Editing a nanobody against a DoxX-like protein

The target is a DoxX-like protein from Actinomycetes: MMLRLAGLVIAGTGAAHFAAPELFNPITKAAFPENTREWTYGVGAVEVALGLAVTSKKTRLLGLAGTAGYAYWLTSRVRAGRAEG

The starting nanobody, numbered sequentially along its chain: QVQLVESGGGLVQAGGSLRLSCAASGITSSNYAVGWYRQAPGKERELVAGINIGLDITYYADSVKGRFTISRDNAKNTVYLQMNSLKPEDTAVYYCAALLLGAFPELYWGQGTQVTVSS

Structure prediction before any mutation:
């Protein structure tokens, strides 16, 4: 099922934040210049939860809506951080 | 089948330059990140520079900003670390690491290359 796989990819990306948090610094440092490691773990945990929600048919619509909201919020943070140059 | 092959390490005088290379093979996706880590004796491994291949966004540790530059050559699947104005405190084993993203993320390490900066 394509949406089940998409959910697993989102969750896997979230889990990757815990394996190599520093490699997410290009994004996370721009969005959260203070306490970047803690924020990296936090957003990783959120992505795991959202990905798992997308994987399950029962929670898929909530997972997709949450992922869209999360992506919008994080993108806004990154754009604001880079524009303050 | 993913392999990372590092090269370019060696002995150099303070103020000198080196260029490290990390040649990657077996990666079939643009959804990955590459980082250069270093580890000096008695210290924890630290990331000095990173690049997200898909987004083409870079990161530098404060200790190397302005002196080190990470770059890539997509045609050769190779990531470089240009190290200028080297200092004795840059002496370490430098490791290339690749984090492949997806449903089953995978982290691969190169063998490490020694960089020694003499005063």
């Amino acid at each position: 099922m394509m949406l089940r796989l998409a959910g697993l990819v989102i969750a896997g990306t979230g889990a990757a934040h815990f394996a190599a948090p520093e490699l997410f610094n290009p994004i996370t440092k721009a969005a959260f210049p203070e306490n970047t490691r803690e924020w990296t773990y936090g957003v990783g945990a959120v992505e795991v939860a959202l990905g798992l929600a997308v994987t399950s048919k029962k929670t898929r619509l909530l997972g997709l809506a949450g992922t869209a909201g999360y992506a919008y919020w994080l993108t806004s943070r990154v754009r604001a951080g880079r524009a303050e140059g | 089948q993913v392999q990372l092959v590092e090269s370019g390490g060696g002995l150099v005088q303070a103020g000198g330059s080196l260029r490290l290379s990390c040649a990657a093979s077996g990666i079939t996706s643009s959804n990955y990140a590459v980082g250069w880590y270093r580890q000096a004796p008695g210290k924890e491994r630290e990331l000095v520079a990173g690049i997200n291949i898909g987004l083409d966004i870079t990161y530098y540790a404060d200790s190397v900003k302005g002196r080190f530059t990470i770059s890539r050559d997509n045609a050769k699947n190779t990531v470089y670390l240009q190290m200028n104005s080297l200092k004795p405190e840059d002496t370490a084993v430098y490791y290339c690491a690749a984090l492949l993203l997806g449903a089953f993320p995978e982290l691969y390490w190169g063998q490490g290359t020694q960089v020694t900066v003499s005063s």

All structures and binding effects here are computed predictions, with no experimental measurements behind them.

What happens when leucine 101 in the binder's CDR3 is changed to glutamate? The mutant scores below the starting design, which remains the baseline. The edit swaps a hydrophobic side chain for a charged one, but neither version is placed reliably on the target, so contacts cannot explain the drop.

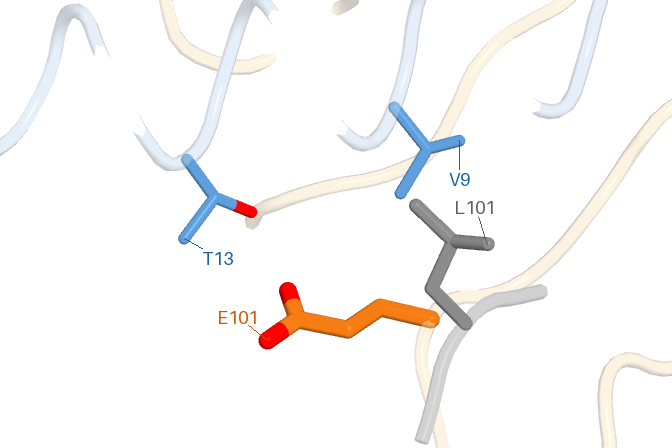
Leucine 101 to glutamate near target Val9 and Thr13, with the old binder overlaid on the new pose, the old side chain gray, the new one orange and target residues blue. Here and below, any dashes link polar atoms that lie close in one sampled model; only those that persist from model to model count as bonds in the text.

How does tyrosine 59 to leucine, in CDR2, fare? It also ranks lower and is dropped. The binder gives up an aromatic ring and a hydroxyl group, though with both poses uncertain, that loss cannot be tied to any target residue.

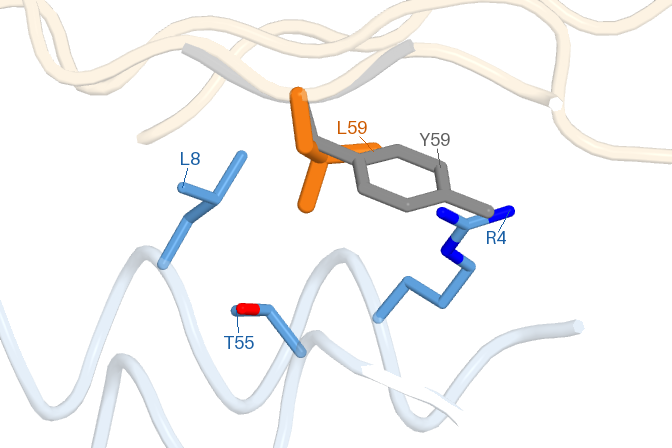
Tyrosine 59 to leucine near target Arg4, Leu8 and Thr55, with the old binder overlaid on the new pose.

What about leucine 55 to valine, also in CDR2? This mutant is predicted to bind worse than the baseline. Valine is shorter and branches closer to the backbone, but again there is no dependable interface to interpret.

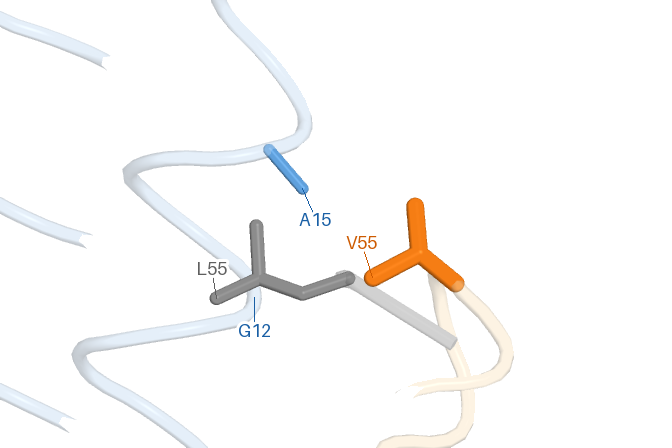
Leucine 55 to valine near target Gly12 and Ala15, with the old binder overlaid on the new pose.

What comes of combining valine 34 to threonine in CDR1, threonine 58 to asparagine in CDR2 and alanine 103 to methionine in CDR3? The mutant scores far above the start and becomes the baseline. The binder now takes a well-defined position. Its Met103 lies against the target's Leu8 and Val9, a hydrophobic helical patch suited to a nonpolar side chain, while Thr34 grazes target Leu23 and Asn58 grazes target Pro26. This comparison cannot assign the gain to any one edit.

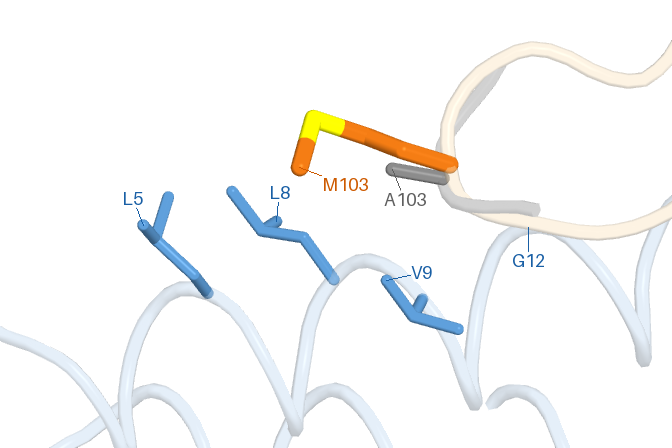
Alanine 103 to methionine, with target Leu5, Leu8, Val9 and Gly12.

What if alanine 33 goes to isoleucine in CDR1, leucine 55 to isoleucine, and methionine 103 to alanine and phenylalanine 104 to glycine in CDR3? The result ranks far lower and is discarded. In the baseline, Ala33 meets target Leu23, Leu55 meets Ile27, and Met103 covers Leu8 and Val9; the mutant has no reliable placement. Phe104 had no consistent target contact, but replacing it with flexible glycine could loosen the loop. The cause remains unresolved.

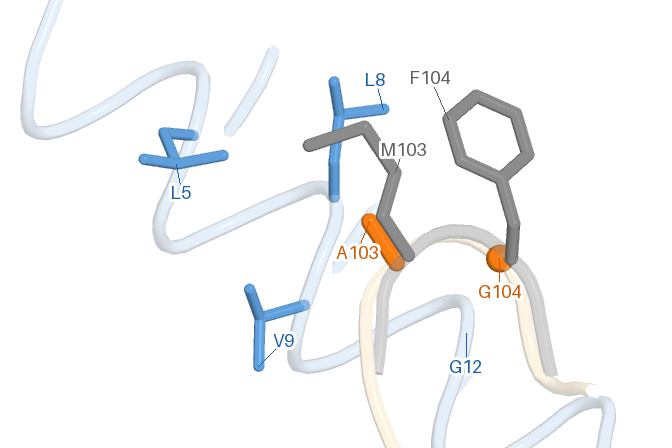
Methionine 103 to alanine and phenylalanine 104 to glycine, with target Leu5, Leu8, Val9 and Gly12.

What does threonine 34 to valine do by itself? This reversal scores below the baseline, so Thr34 stays. Both side chains, similar in shape, only brush the target's Leu23, and the mutant even gains a contact between binder Leu99 and Leu23. Threonine is favored in this setting, for reasons the contacts do not reveal.

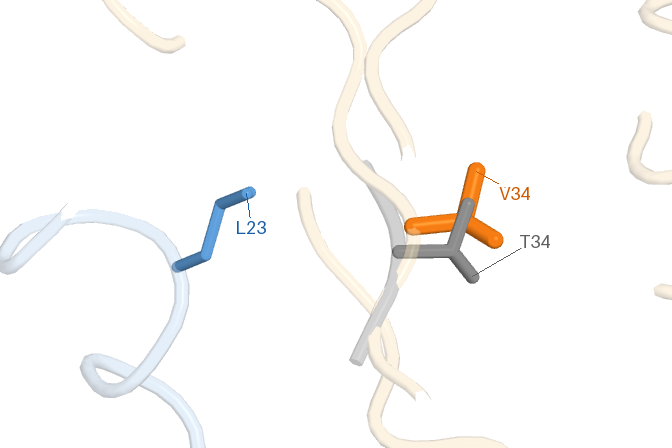
Threonine 34 to valine, with target Leu23.

How does the binder respond to glycine 35 to phenylalanine in CDR1, along with glycine 50 to proline, leucine 55 to phenylalanine and aspartate 56 to glutamate in CDR2? It is predicted to bind far worse, and the baseline stands. Previously, Gly35, Gly50 and Asp56 made glancing contact with target Leu23, Pro26 and Arg82 respectively, and Leu55 rested on Ile27. The pose is now uncertain. A large ring or a rigid proline may not fit where glycine sat, although no edit is isolated here.

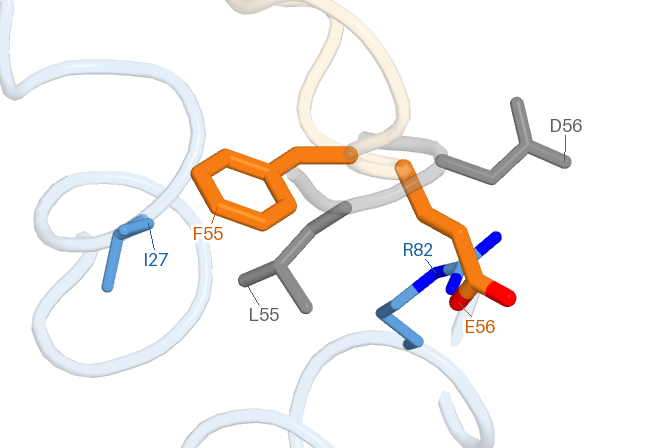
Leucine 55 to phenylalanine and aspartate 56 to glutamate, overlaid on the earlier pose with target Ile27 and Arg82.

And methionine 103 to alanine on its own? It ranks about level with the baseline, which keeps methionine. Alanine still reaches the target's Leu8 and Val9, so a methyl group appears sufficient for this patch. That also makes this edit unlikely to be the sole cause of the earlier drop that included it.

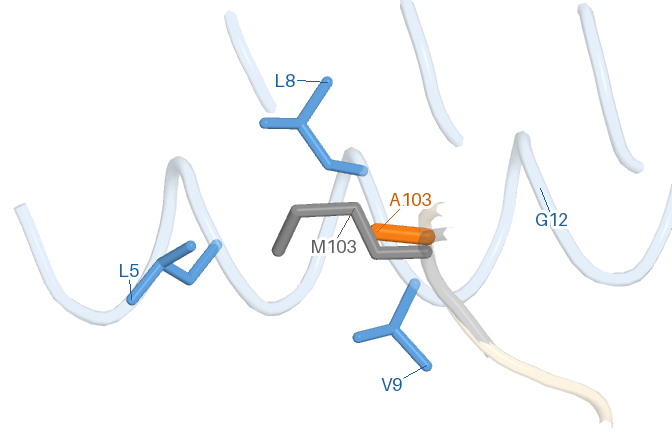
Methionine 103 to alanine, with target Leu5, Leu8, Val9 and Gly12.

What follows from alanine 97 to phenylalanine, leucine 99 to valine, methionine 103 to isoleucine and leucine 107 to methionine, all in CDR3? The mutant scores far below the baseline and is set aside. Before the edits, Ala97 skimmed target Leu23, Leu99 sat against Ala16 and Phe24, Met103 against Leu8 and Val9, and Leu107 against Ala20. Afterwards the binder cannot be placed with confidence. Every replacement is hydrophobic, which suggests that shape matters as well as nonpolar character.

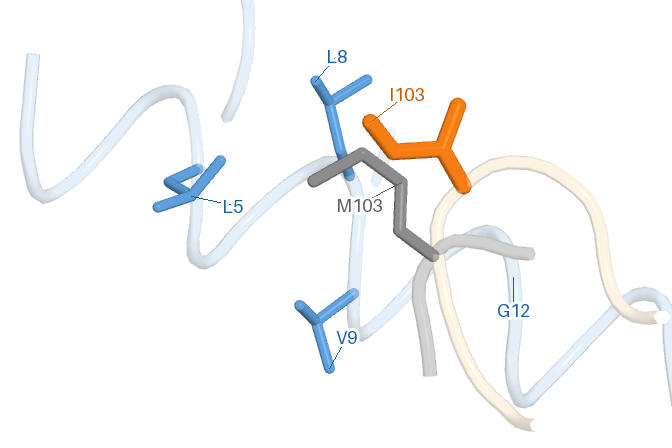
Methionine 103 to isoleucine, with target Leu5, Leu8, Val9 and Gly12.

Where do asparagine 52 to tyrosine and isoleucine 57 to leucine in CDR2, plus leucine 99 to valine, leave the design? It ranks far lower, so the baseline is unchanged. Asn52 had lain against target Ile27, Ile57 against Pro26 and Arg82, and Leu99 against Ala16 and Phe24; no trustworthy pose remains. Valine 99 is shared with the previous mutant and may be too short to bridge Ala16 and Phe24, but it is never tested alone.

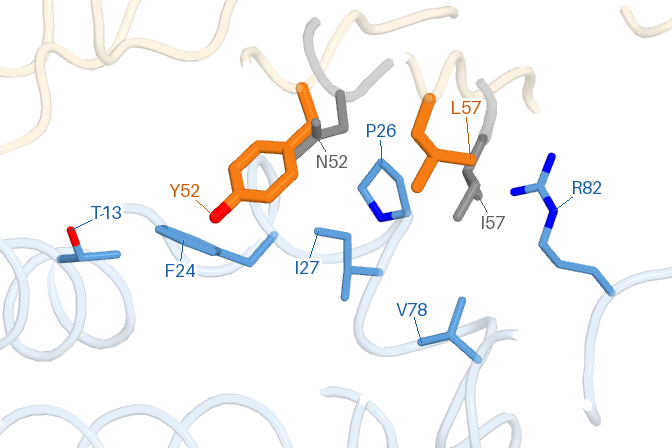
Isoleucine 57 to leucine and asparagine 52 to tyrosine, with target residues including Pro26, Ile27 and Arg82.

What is the effect of alanine 33 to leucine, threonine 34 to valine, methionine 103 to alanine and, in CDR3, glutamate 106 to lysine? The mutant is predicted to bind better and takes over as the baseline with all four edits. Where Ala33 reached only target Leu23, the longer Leu33 also reaches Phe24. Position 34 still brushes Leu23, position 103 still meets Leu8 and Val9, and neither residue at 106 holds a lasting target contact. Since the edits at 34 and 103 did not help singly, the wider hydrophobic contact at 33 is a plausible explanation, but the charge reversal at 106 could also contribute.

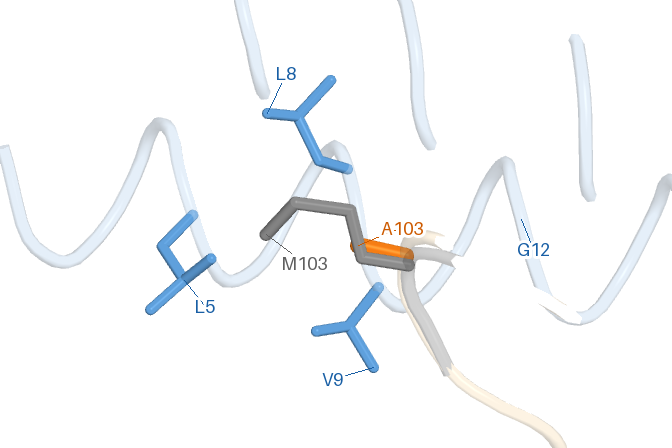
Methionine 103 to alanine, with target Leu5, Leu8, Val9 and Gly12.

How do leucine 33 to phenylalanine, valine 34 to methionine and, in CDR3, glycine 102 to tyrosine work out? Together they score far below the baseline and are not kept. Leu33 had covered target Leu23 and Phe24, Val34 had grazed Leu23, and the backbone of Gly102 had hydrogen-bonded to target Thr13, including to its backbone. The mutant's placement is unreliable. Such a close backbone approach may leave no room for tyrosine, though the larger residues at 33 and 34 could also crowd the interface.

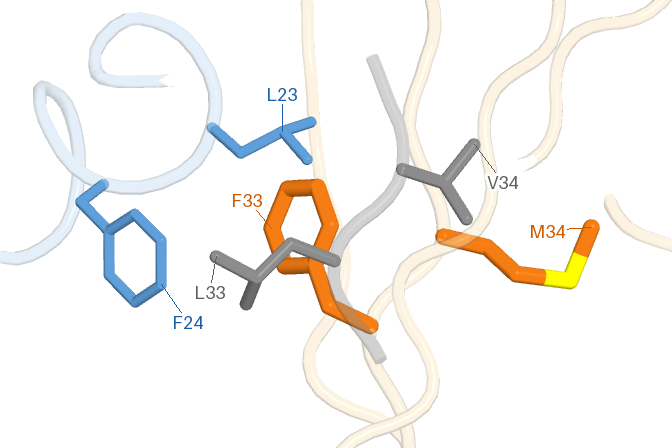
Leucine 33 to phenylalanine and valine 34 to methionine, with target Leu23 and Phe24.

What does asparagine 52 to phenylalanine do alone? It ranks higher and becomes the baseline. Asn52 by now only skimmed the target's Pro26 and Ile27, whereas Phe52 rests firmly on Ile27. A nonpolar ring probably suits that isoleucine better than a polar amide, and the gain comes even though binder Leu55 loses its contact with Ile27. The earlier mutant with the similar tyrosine here may have suffered from its other edits or from the extra hydroxyl.

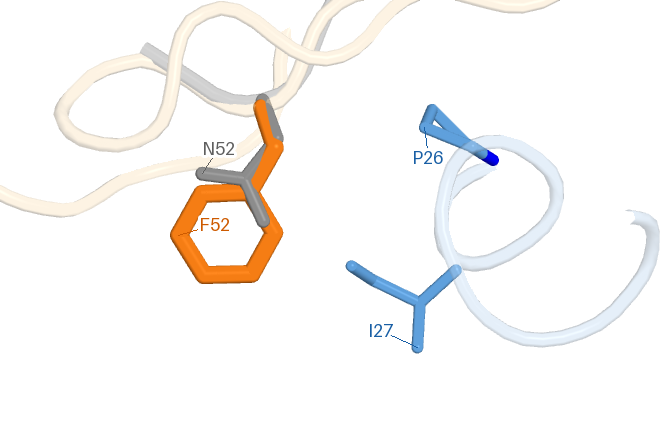
Asparagine 52 to phenylalanine, with target Pro26 and Ile27.

What happens with phenylalanine 52 to histidine, alanine 97 to leucine and leucine 99 to tryptophan? Predicted binding is far worse, and the baseline holds. The contacts of Phe52 with target Ile27, of Leu99 with Ala16 and Phe24, and faintly of Ala97 with Leu23 give way to an uncertain pose. Histidine is more polar than phenylalanine and the other replacements add bulk, so either poorer chemistry or crowding could be responsible.

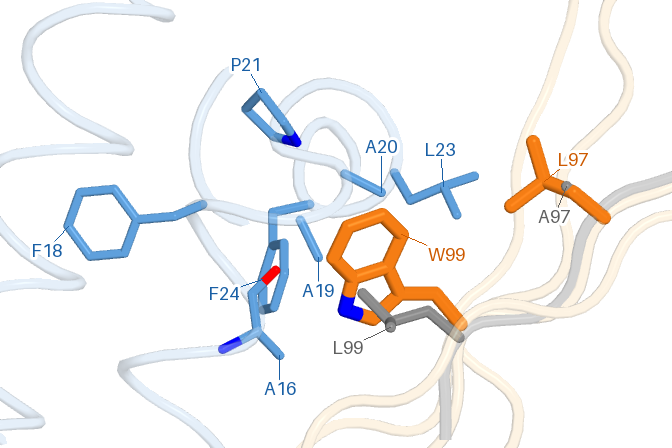
Leucine 99 to tryptophan and alanine 97 to leucine, overlaid on the earlier pose with target residues including Ala16, Leu23 and Phe24.

How does asparagine 58 to tryptophan compare? It scores about the same as the baseline, and Asn58 is retained. Asparagine lightly touches target Pro26, while with tryptophan the backbone at 58 hydrogen-bonds to target Arg82 and binder Ile57 gains contact with Ile27. The position accepts a large ring, but the new contacts bring no clear predicted benefit.

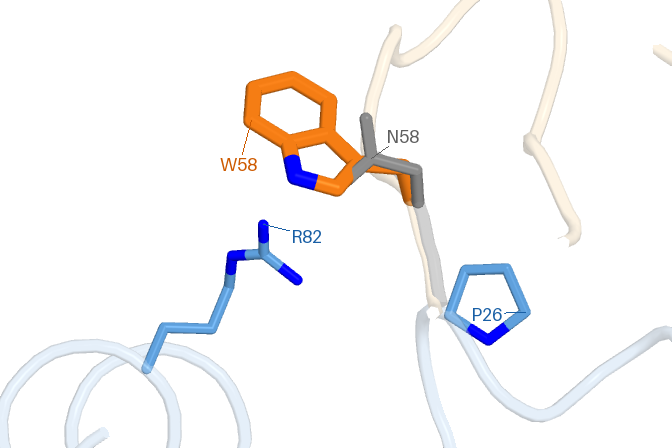
Asparagine 58 to tryptophan, with target Pro26 and Arg82.

What about glycine 35 to valine? The mutant ranks far lower and is dropped. Gly35 just brushes the target's Leu23, and with valine there the binder has no dependable pose. This single edit, together with the earlier mutant carrying phenylalanine here, suggests that added bulk at 35 either blocks Leu23 or disturbs the binder's own structure.

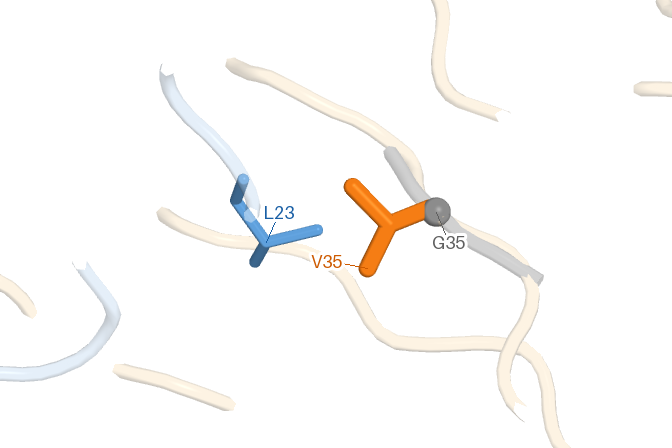
Glycine 35 to valine, overlaid on the earlier pose with target Leu23.

The best design overall is the baseline that gained Phe52: QVQLVESGGGLVQAGGSLRLSCAASGITSSNYLVGWYRQAPGKERELVAGIFIGLDINYYADSVKGRFTISRDNAKNTVYLQMNSLKPEDTAVYYCAALLLGAFPKLYWGQGTQVTVSS

It ranks far higher than the start and has a confidently predicted interface. Its net edits are alanine 33 to leucine, asparagine 52 to phenylalanine, threonine 58 to asparagine and glutamate 106 to lysine.

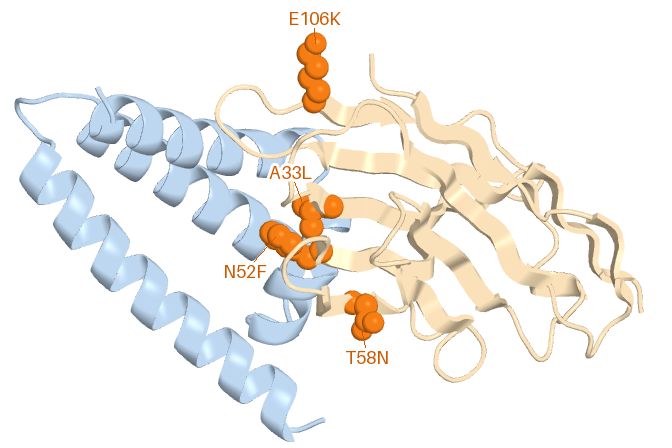
The whole final complex, with the target pale blue, the binder pale orange and side chains that differ from the start as orange spheres.

What does this target want from a binder? The predictions favor well-fitted hydrophobic side chains along a mostly helical surface. The target's Leu23 and Phe24 are central: binder Leu33 meets both, framework Tyr37 meets Leu23, Leu99 spans Ala16 and Phe24, and Leu101 spans Thr13 and Phe24. Elsewhere in CDR3, Gly102 offers its backbone to target Thr13, Pro105 lies against Gly12 and Ala16, Leu107 covers the loop residue Ala20, and either alanine or methionine at 103 serves for Leu8 and Val9.

In CDR2, the predictions favor a nonpolar ring at 52 against target Ile27, with Ile57 on Pro26 and the aromatic Tyr59 along Asn25, Pro26 and Lys29. Framework Leu47 adds contact with target Glu22, and position 58 accepts asparagine or tryptophan.

The clearest thing to avoid is added bulk at binder Gly35. Glutamate at 101, leucine at 59 and valine at 55 each score lower too, though only in a design without a reliable pose. Resizing Leu99 or enlarging Ala97 or Gly102 also looks unfavorable, with the caution that those edits appear only in combination.